Designing a minibinder against Cystobacter ferrugineus dihydrofolate reductase

The target is dihydrofolate reductase from Cystobacter ferrugineus.

Target sequence: MPWHVPEEYAQYLRHVSGQTVIMGRRSWEIFGADLTTTHNLVVSNSSQVKGARAVPSLAQALTRAAETERTIFIAGGASIYAQALERDWVDEMYLSTIHGDYTGDSFFPMWNAADWEAVRREAHARFDFVVWRRRRP

Starting binder sequence: QFSNPNLIEYIDENGERQVGYFSFVFDAYADEEEDEEDEDEDPDDKLIREARREMRLKERARLAAQ

Modelled complex:
Amino acid sequence: MPWHVPEEYAQYLRHVSGQTVIMGRRSWEIFGADLTTTHNLVVSNSSQVKGARAVPSLAQALTRAAETERTIFIAGGASIYAQALERDWVDEMYLSTIHGDYTGDSFFPMWNAADWEAVRREAHARFDFVVWRRRRP
Amino acid sequence: QFSNPNLIEYIDENGERQVGYFSFVFDAYADEEEDEEDEDEDPDDKLIREARREMRLKERARLAAQ
Repeated sequence: MPWHVPEEYAQYLRHVSGQTVIMGRRSWEIFGADLTTTHNLVVSNSSQVKGARAVPSLAQALTRAAETERTIFIAGGASIYAQALERDWVDEMYLSTIHGDYTGDSFFPMWNAADWEAVRREAHARFDFVVWRRRRP
Repeated sequence: QFSNPNLIEYIDENGERQVGYFSFVFDAYADEEEDEEDEDEDPDDKLIREARREMRLKERARLAAQ
């Protein structure tokens, strides 16, 4: 199983339930079976992605998602996160920081915390959860 | 031990190495809106600016109807 902290994953699934989730093809292949209550868009040049709508770029996925009033989540992986941050297309970050000595598979690009405001903090037994909102001039 | 491809190493606001899961949210929040078209604007940035404007207009209309 790809999950180290099941209660964090359950919280994530509750957050996105009923909403739109945009992700890369690899992330869809790994997590798509659990995204049964979401409206899923997959960034892929392939026109055929089983169980989701394929869109050829992140910008087009966001434009398609914006046609509804659902909350729009971007669920990675690392390439998708990097694109969204570099282009300044991220308005909030939901961040779960995992307690313990783990090694990640990818490294997140540098981000400047002064550009973000923590608007919600939750302490949990195995992780801390923060919602960061992008500061706009 | 299991490996999760969405588990990300990052440097937190205190300069400390952490490991976590991210979800990003795209929304219409902007303090300012420019009405002028920029002929040199990247086409994808134009799409996003227009999408945000439409989201703001829909939200404003929704609140006004309450």

Every structure and binding outcome here is a computed prediction, not an assay result.

What is the call on the binder substitution F2Y: keep, cut, or indifferent? Indifferent; predicted binding is flat. In this loop near the binder's start, F2 rests against target M1, while tyrosine finds no lasting partner. That contact appears dispensable, and the starting design remains the running best.

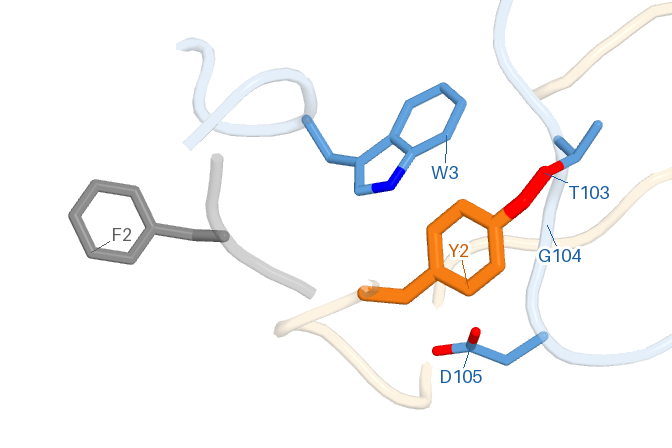
F2Y near target W3, T103, G104 and D105, with the old side chain gray, the new one orange and target residues blue. The close-ups each come from a single predicted structure, whose polar contacts are dashed; some don't hold up in repeat predictions, and the text doesn't count them.

Does I8F make the binder less sticky toward the target? No, it is predicted to become stickier. On the binder's first strand, I8 sits against target A78, Y81 and F108. Phenylalanine keeps these neighbors and also reaches S106 and F107, so its broad ring probably fills this aromatic patch more fully. This candidate becomes the running best.

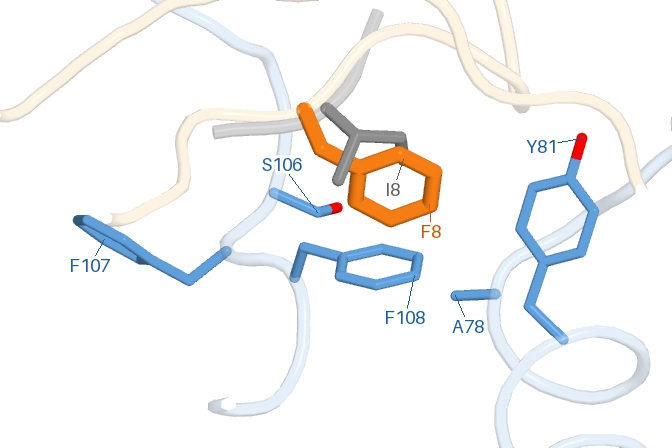
I8F with target A78, Y81, S106, F107 and F108.

What's the likely effect of F8E? Likely a large loss in binding. Glutamate only grazes target A78 and S106, giving up the ring's contacts with Y81, F107 and F108. A charged side chain seems a poor substitute on such an oily surface, and F8 stays.

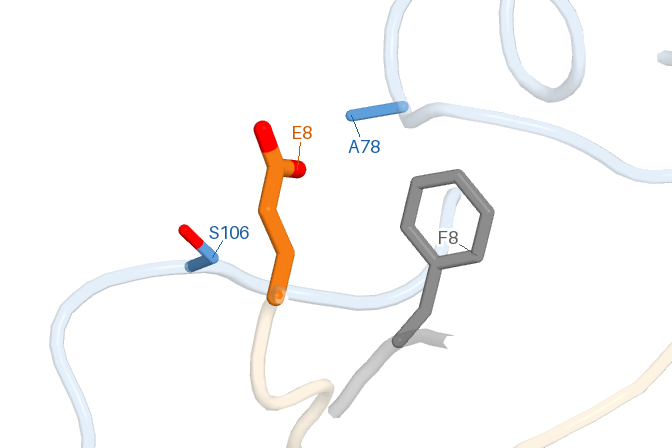
F8E with target A78 and S106.

Does D44N sacrifice binding strength? Yes, predicted strength falls. Both side chains lie against target A59 and W89 from the binder's helix, so the local contacts do not explain the result. The lost negative charge may matter with target R87 nearby, but that is a guess. D44 is retained.

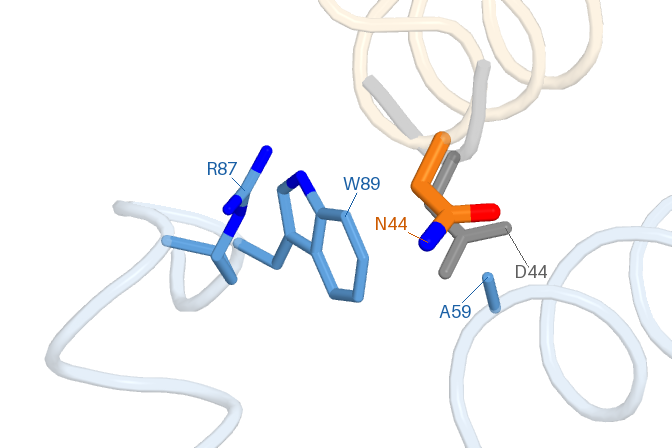
D44N with target A59, R87 and W89.

Keep, cut, or indifferent on S23T? Keep; predicted binding improves. Serine, on the binder's second strand, contributes backbone hydrogen bonding with target Y94. Threonine preserves that pairing and also nestles against target Y12 and F73. Its extra methyl group plausibly supplies the fit, and its branched shape generally suits strands. The running best now carries I8F/S23T.

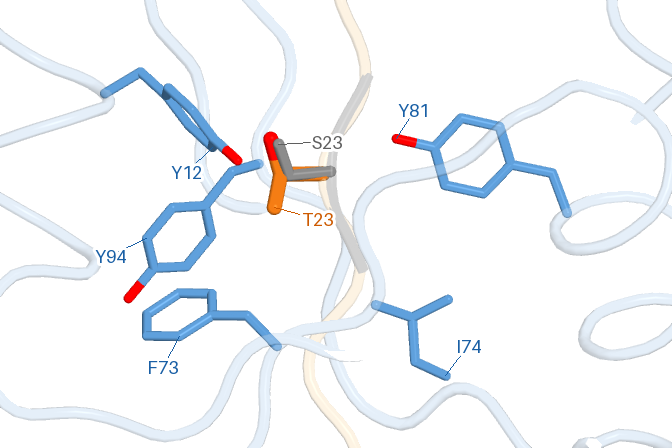
S23T with target Y12, F73, I74, Y81 and Y94.

With S3G, does the binder lose stickiness? No, it is modelled as about equally sticky. The binder's loop residue S3 leans on target D105, whereas glycine only brushes P2 and D105. The serine side chain apparently adds little, and the running best is unchanged.

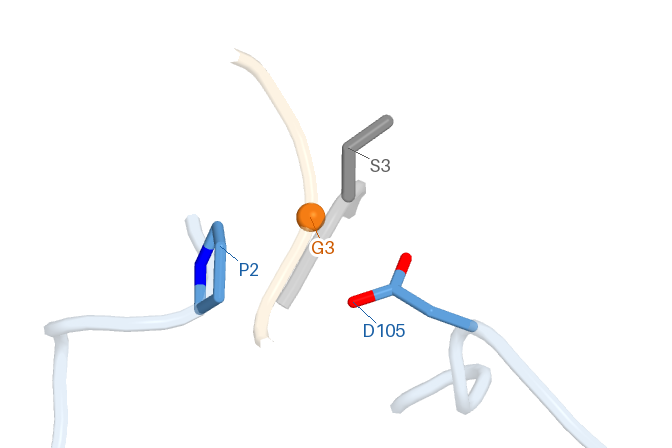
S3G with target P2 and D105.

What is E9D likely to do? Likely no real change in binding. The shorter side chain on the first strand stops lying along target T103 and G104. It still hydrogen-bonds to the G104 backbone, touches F107, and keeps the backbone pairing with target S106 and F108. Those shared contacts seem to be what counts, and E9 stays.

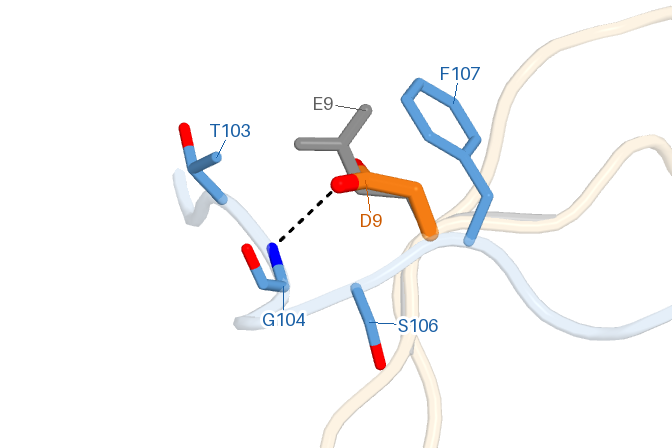
E9D with target T103, G104, S106 and F107.

Does N6G cost binding strength? Yes, the predicted loss is large. The binder's N6 makes only glancing contact with target S27, F31 and A75 through G77, and glycine makes none that persists. Such light contacts hardly explain so large a drop. Glycine may loosen the loop leading into the first strand, and the candidate is discarded.

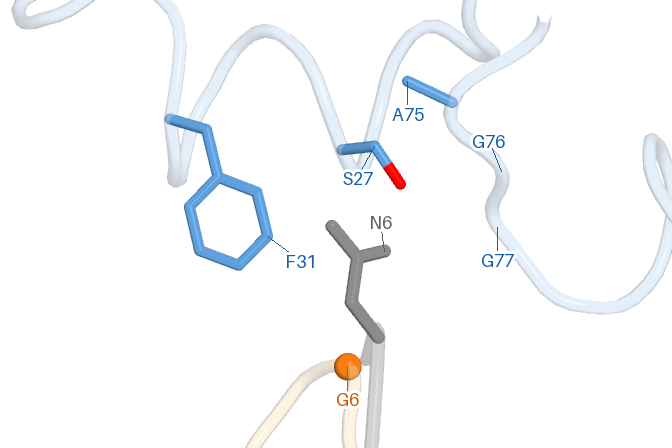
N6G with target S27, F31, A75, G76 and G77.

What is the call on N4M? Cut; predicted binding worsens. In the same binder loop, N4 hydrogen-bonds through its backbone to target D105. Methionine loses that bond and settles against target H4 instead. The long nonpolar side chain may draw the loop into a less useful position.

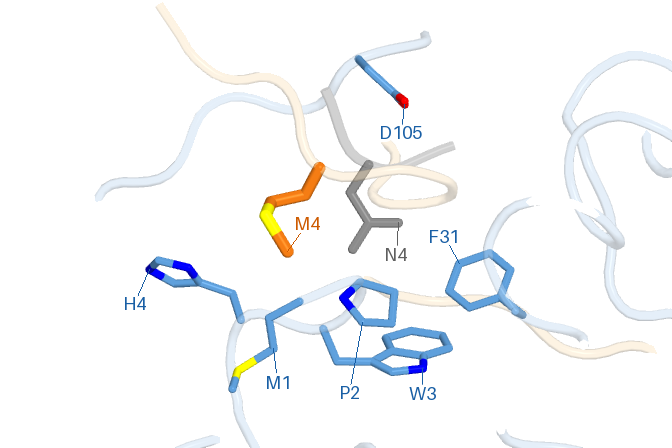
N4M with target M1, P2, W3, H4, F31 and D105.

Is the R52D variant less sticky toward the target? Yes, it is predicted to be much less sticky. From the helix, R52 forms a salt bridge with target D91, despite lying near the like-charged target R136. Aspartate holds no target contact, and the bridge from binder D42 to target R87 also disappears. A long, positive side chain appears well matched to D91, so R52 stays.

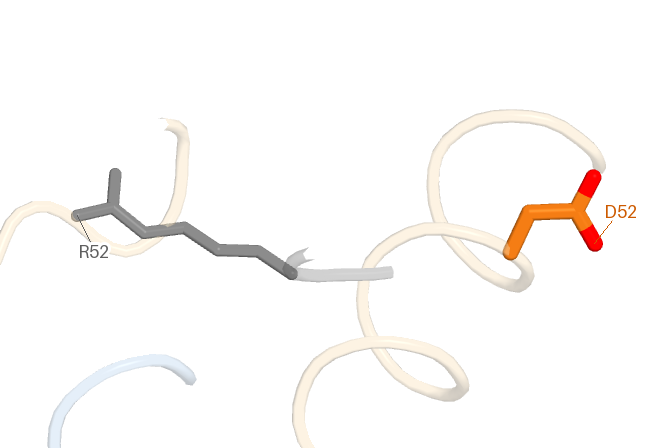
R52D, with no target residue close enough to be drawn.

What should be expected from T23K? Likely a loss in binding. Lysine keeps threonine's backbone pairing with target Y94 and its contact with Y12, and gains a salt bridge with target E8, but it leaves F73. Together with the serine comparison, this suggests that a compact side chain reaching F73 is worth more than the new charge pair. T23 is retained.

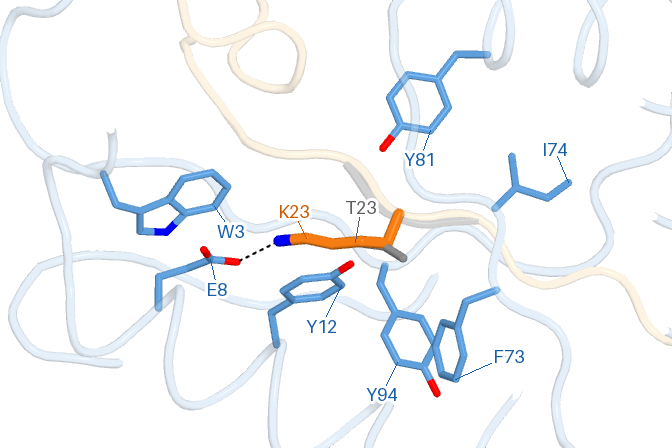
T23K with target W3, E8, Y12, F73, I74, Y81 and Y94.

Does L47V/I48Q sacrifice binding strength? Yes, computed strength drops. On the binder's helix, L47 skims target A59 and T63, while I48 is seated against A59, L62 and W89. Neither replacement maintains contact with the target. Putting a polar glutamine at that hydrophobic patch is a plausible cause, but the two substitutions are not tested separately. Neither is carried forward.

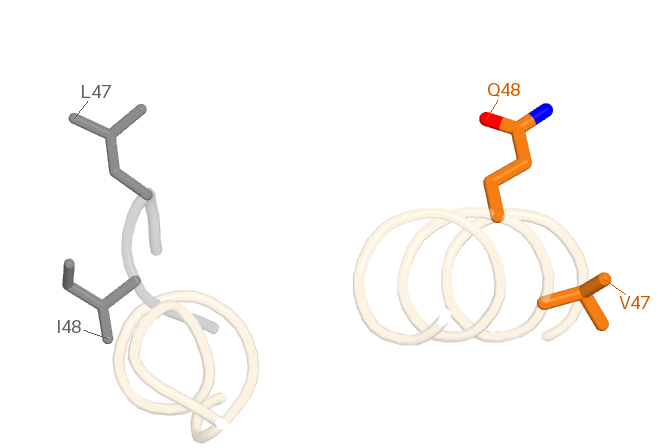
L47V/I48Q, with no target residue close enough to be drawn.

Keep, cut, or indifferent on F2H? Indifferent; modelled binding is flat. In the running best, binder F2 no longer has a consistent target partner, and histidine finds none either. As with tyrosine, the kind of ring here seems to matter little, and F2 remains.

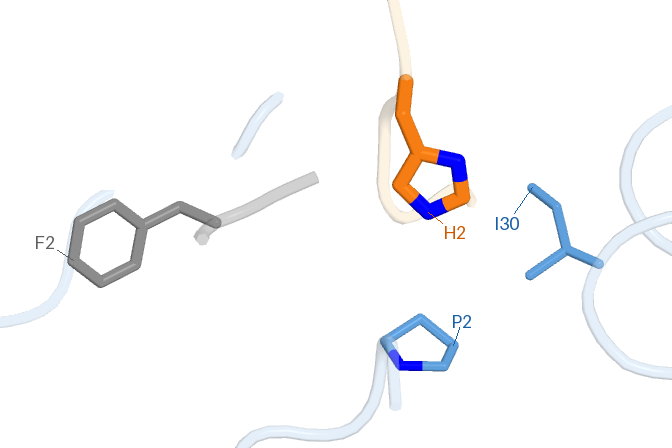
F2H with target P2 and I30.

Does V19M/K58R leave the binder less sticky? No, it is predicted to be stickier. On the second strand, methionine keeps valine's backbone pairing with target I98 and its contact with Y102, while extending to T103 and G104. On the helix, K58 hydrogen-bonds to the backbone of target A66 and E67, whereas arginine bonds to that of A66 and T68. Wider coverage of the target loop, the shifted hydrogen bonding, or both could be responsible. The pair joins I8F/S23T in the running best.

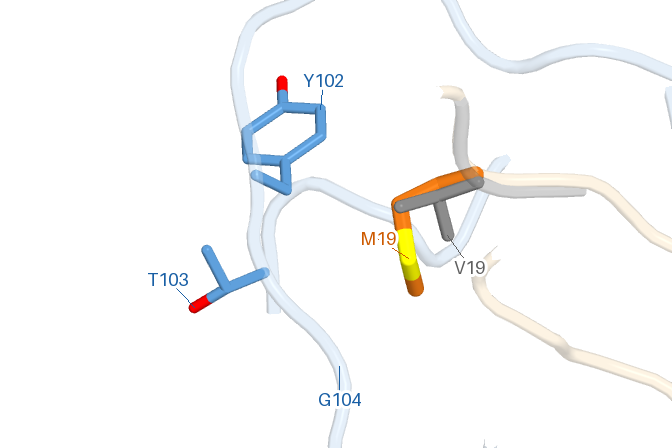
V19M with target Y102, T103 and G104.

What's the likely effect of R17N/I48L? Likely a large loss in binding. On the second strand, R17 forms a salt bridge with target D101 and a hydrogen bond to the Y102 backbone, and asparagine loses both. On the helix, leucine keeps isoleucine's contacts with target L62 and W89 but misses A59. The lost charge pair looks like the bigger change, though the blame cannot be divided. Both substitutions are dropped.

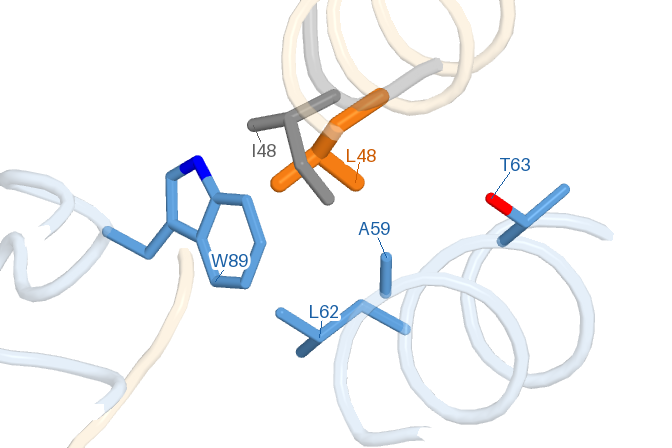
I48L with target A59, L62, T63 and W89.

Does Y10F give up binding strength? Yes, and the predicted drop is large. On the first strand, Y10 lies against target L95 and W111 and hydrogen-bonds to T97. Phenylalanine touches all of them but lacks the hydroxyl for that bond. The site therefore seems to want a ring with a polar tip, and Y10 stays.

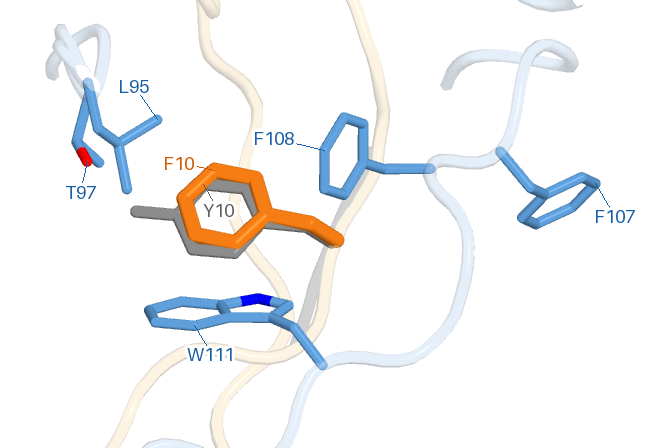
Y10F with target L95, T97, F107, F108 and W111.

What is the call on F26Y/A51L? Cut; predicted binding worsens sharply. At the end of the second strand, tyrosine keeps phenylalanine's contacts with target L62 and I72, including the I72 backbone pairing, and adds W89. On the helix, A51 only grazes target T63 and A66, while leucine presses against A66. Binder M55 meanwhile loses its hold on target A66 and I72. Crowding or an awkwardly buried hydroxyl might be at fault, but the contacts do not single out either substitution.

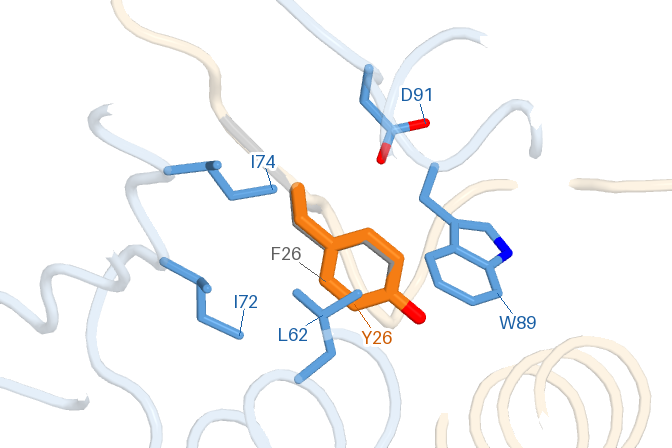
F26Y with target L62, I72, I74, W89 and D91.

Would D31N/A51E make the binder less sticky? Yes, it is modelled as less sticky. The binder's loop residue D31 has no regular target partner, and asparagine just reaches target R136. Glutamate at 51 sits more firmly against target T63 and A66 than alanine does, and binder M55 again loses target A66 and I72. This hints that position 51 has little spare room, although neither larger residue is tested alone. The running best stands.

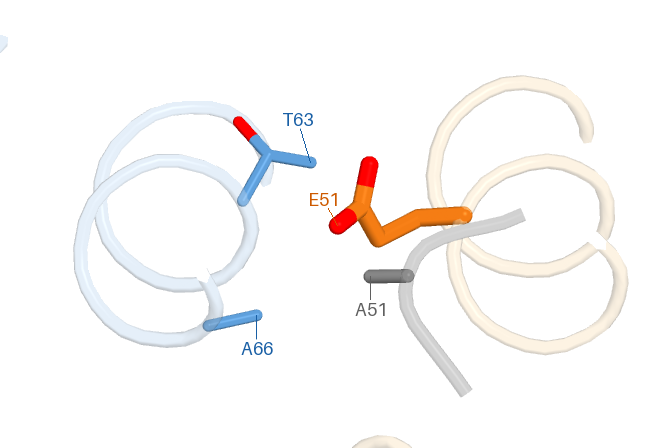
A51E with target T63 and A66.

What is F22E/E32R likely to do? Likely cause a large loss in binding. On the second strand, F22 is tucked among target Y81, M93, L95 and F108, and glutamate retains only the backbone hydrogen bond to Y81. In the binder's following loop, arginine trades the salt bridge from E32 to target R136 for bridges with D88 and D91 and hydrogen bonds to the D88 and V90 backbone, while approaching the like-charged R134. Removing the ring from its hydrophobic pocket is the more probable cause, though it is not isolated. Neither substitution is kept.

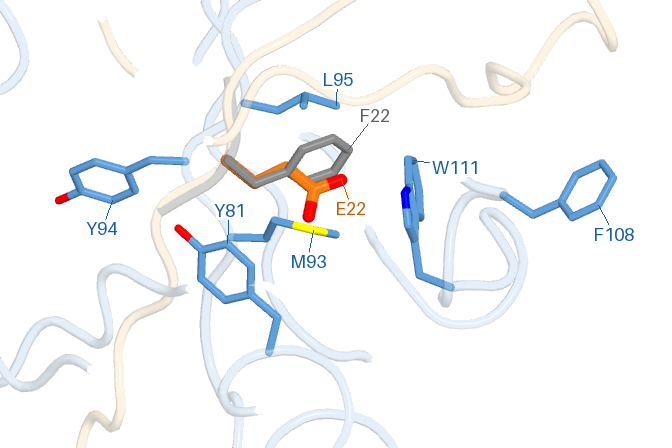
F22E with target Y81, M93, Y94, L95, F108 and W111.

Which design is best overall? The one carrying I8F/V19M/S23T/K58R, which is predicted to bind far better than the starting binder and has a confidently modelled interface.

Final binder sequence: QFSNPNLFEYIDENGERQMGYFTFVFDAYADEEEDEEDEDEDPDDKLIREARREMRLRERARLAAQ

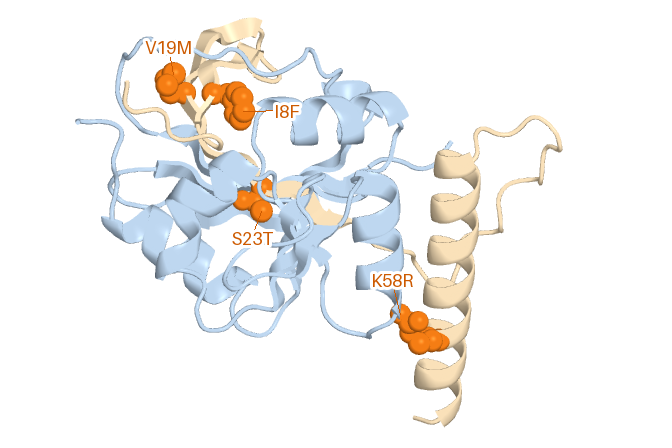
The whole final complex, with the target pale blue, the binder pale orange and the side chains that differ from the start as orange spheres.

What does this target want from a binder? The predictions favor two strands that pair with the target's backbone and present nonpolar side chains to it. Binder position 8 suits phenylalanine against target Y81 and F108, position 10 a tyrosine whose hydroxyl reaches target T97, and position 23 a compact threonine against target Y12 and F73. Binder F22, F24 and F26 cover further hydrophobic surface, and I48 meets target A59, L62 and W89, though none of these is tested alone.

Around that core, the predictions favor binder R52 paired with target D91, aspartate at 44, and asparagines at 4 and 6. Evidence from paired substitutions also supports binder R17 facing target D101, M19 together with R58, and a small residue at 51. Binder positions 2, 3 and 9 tolerate the changes tried. The predictions argue against putting charge on the aromatic patches, placing glycine at 6, removing the hydroxyl at 10, reversing the charge at 52, or trading a snug nonpolar contact for a new salt bridge.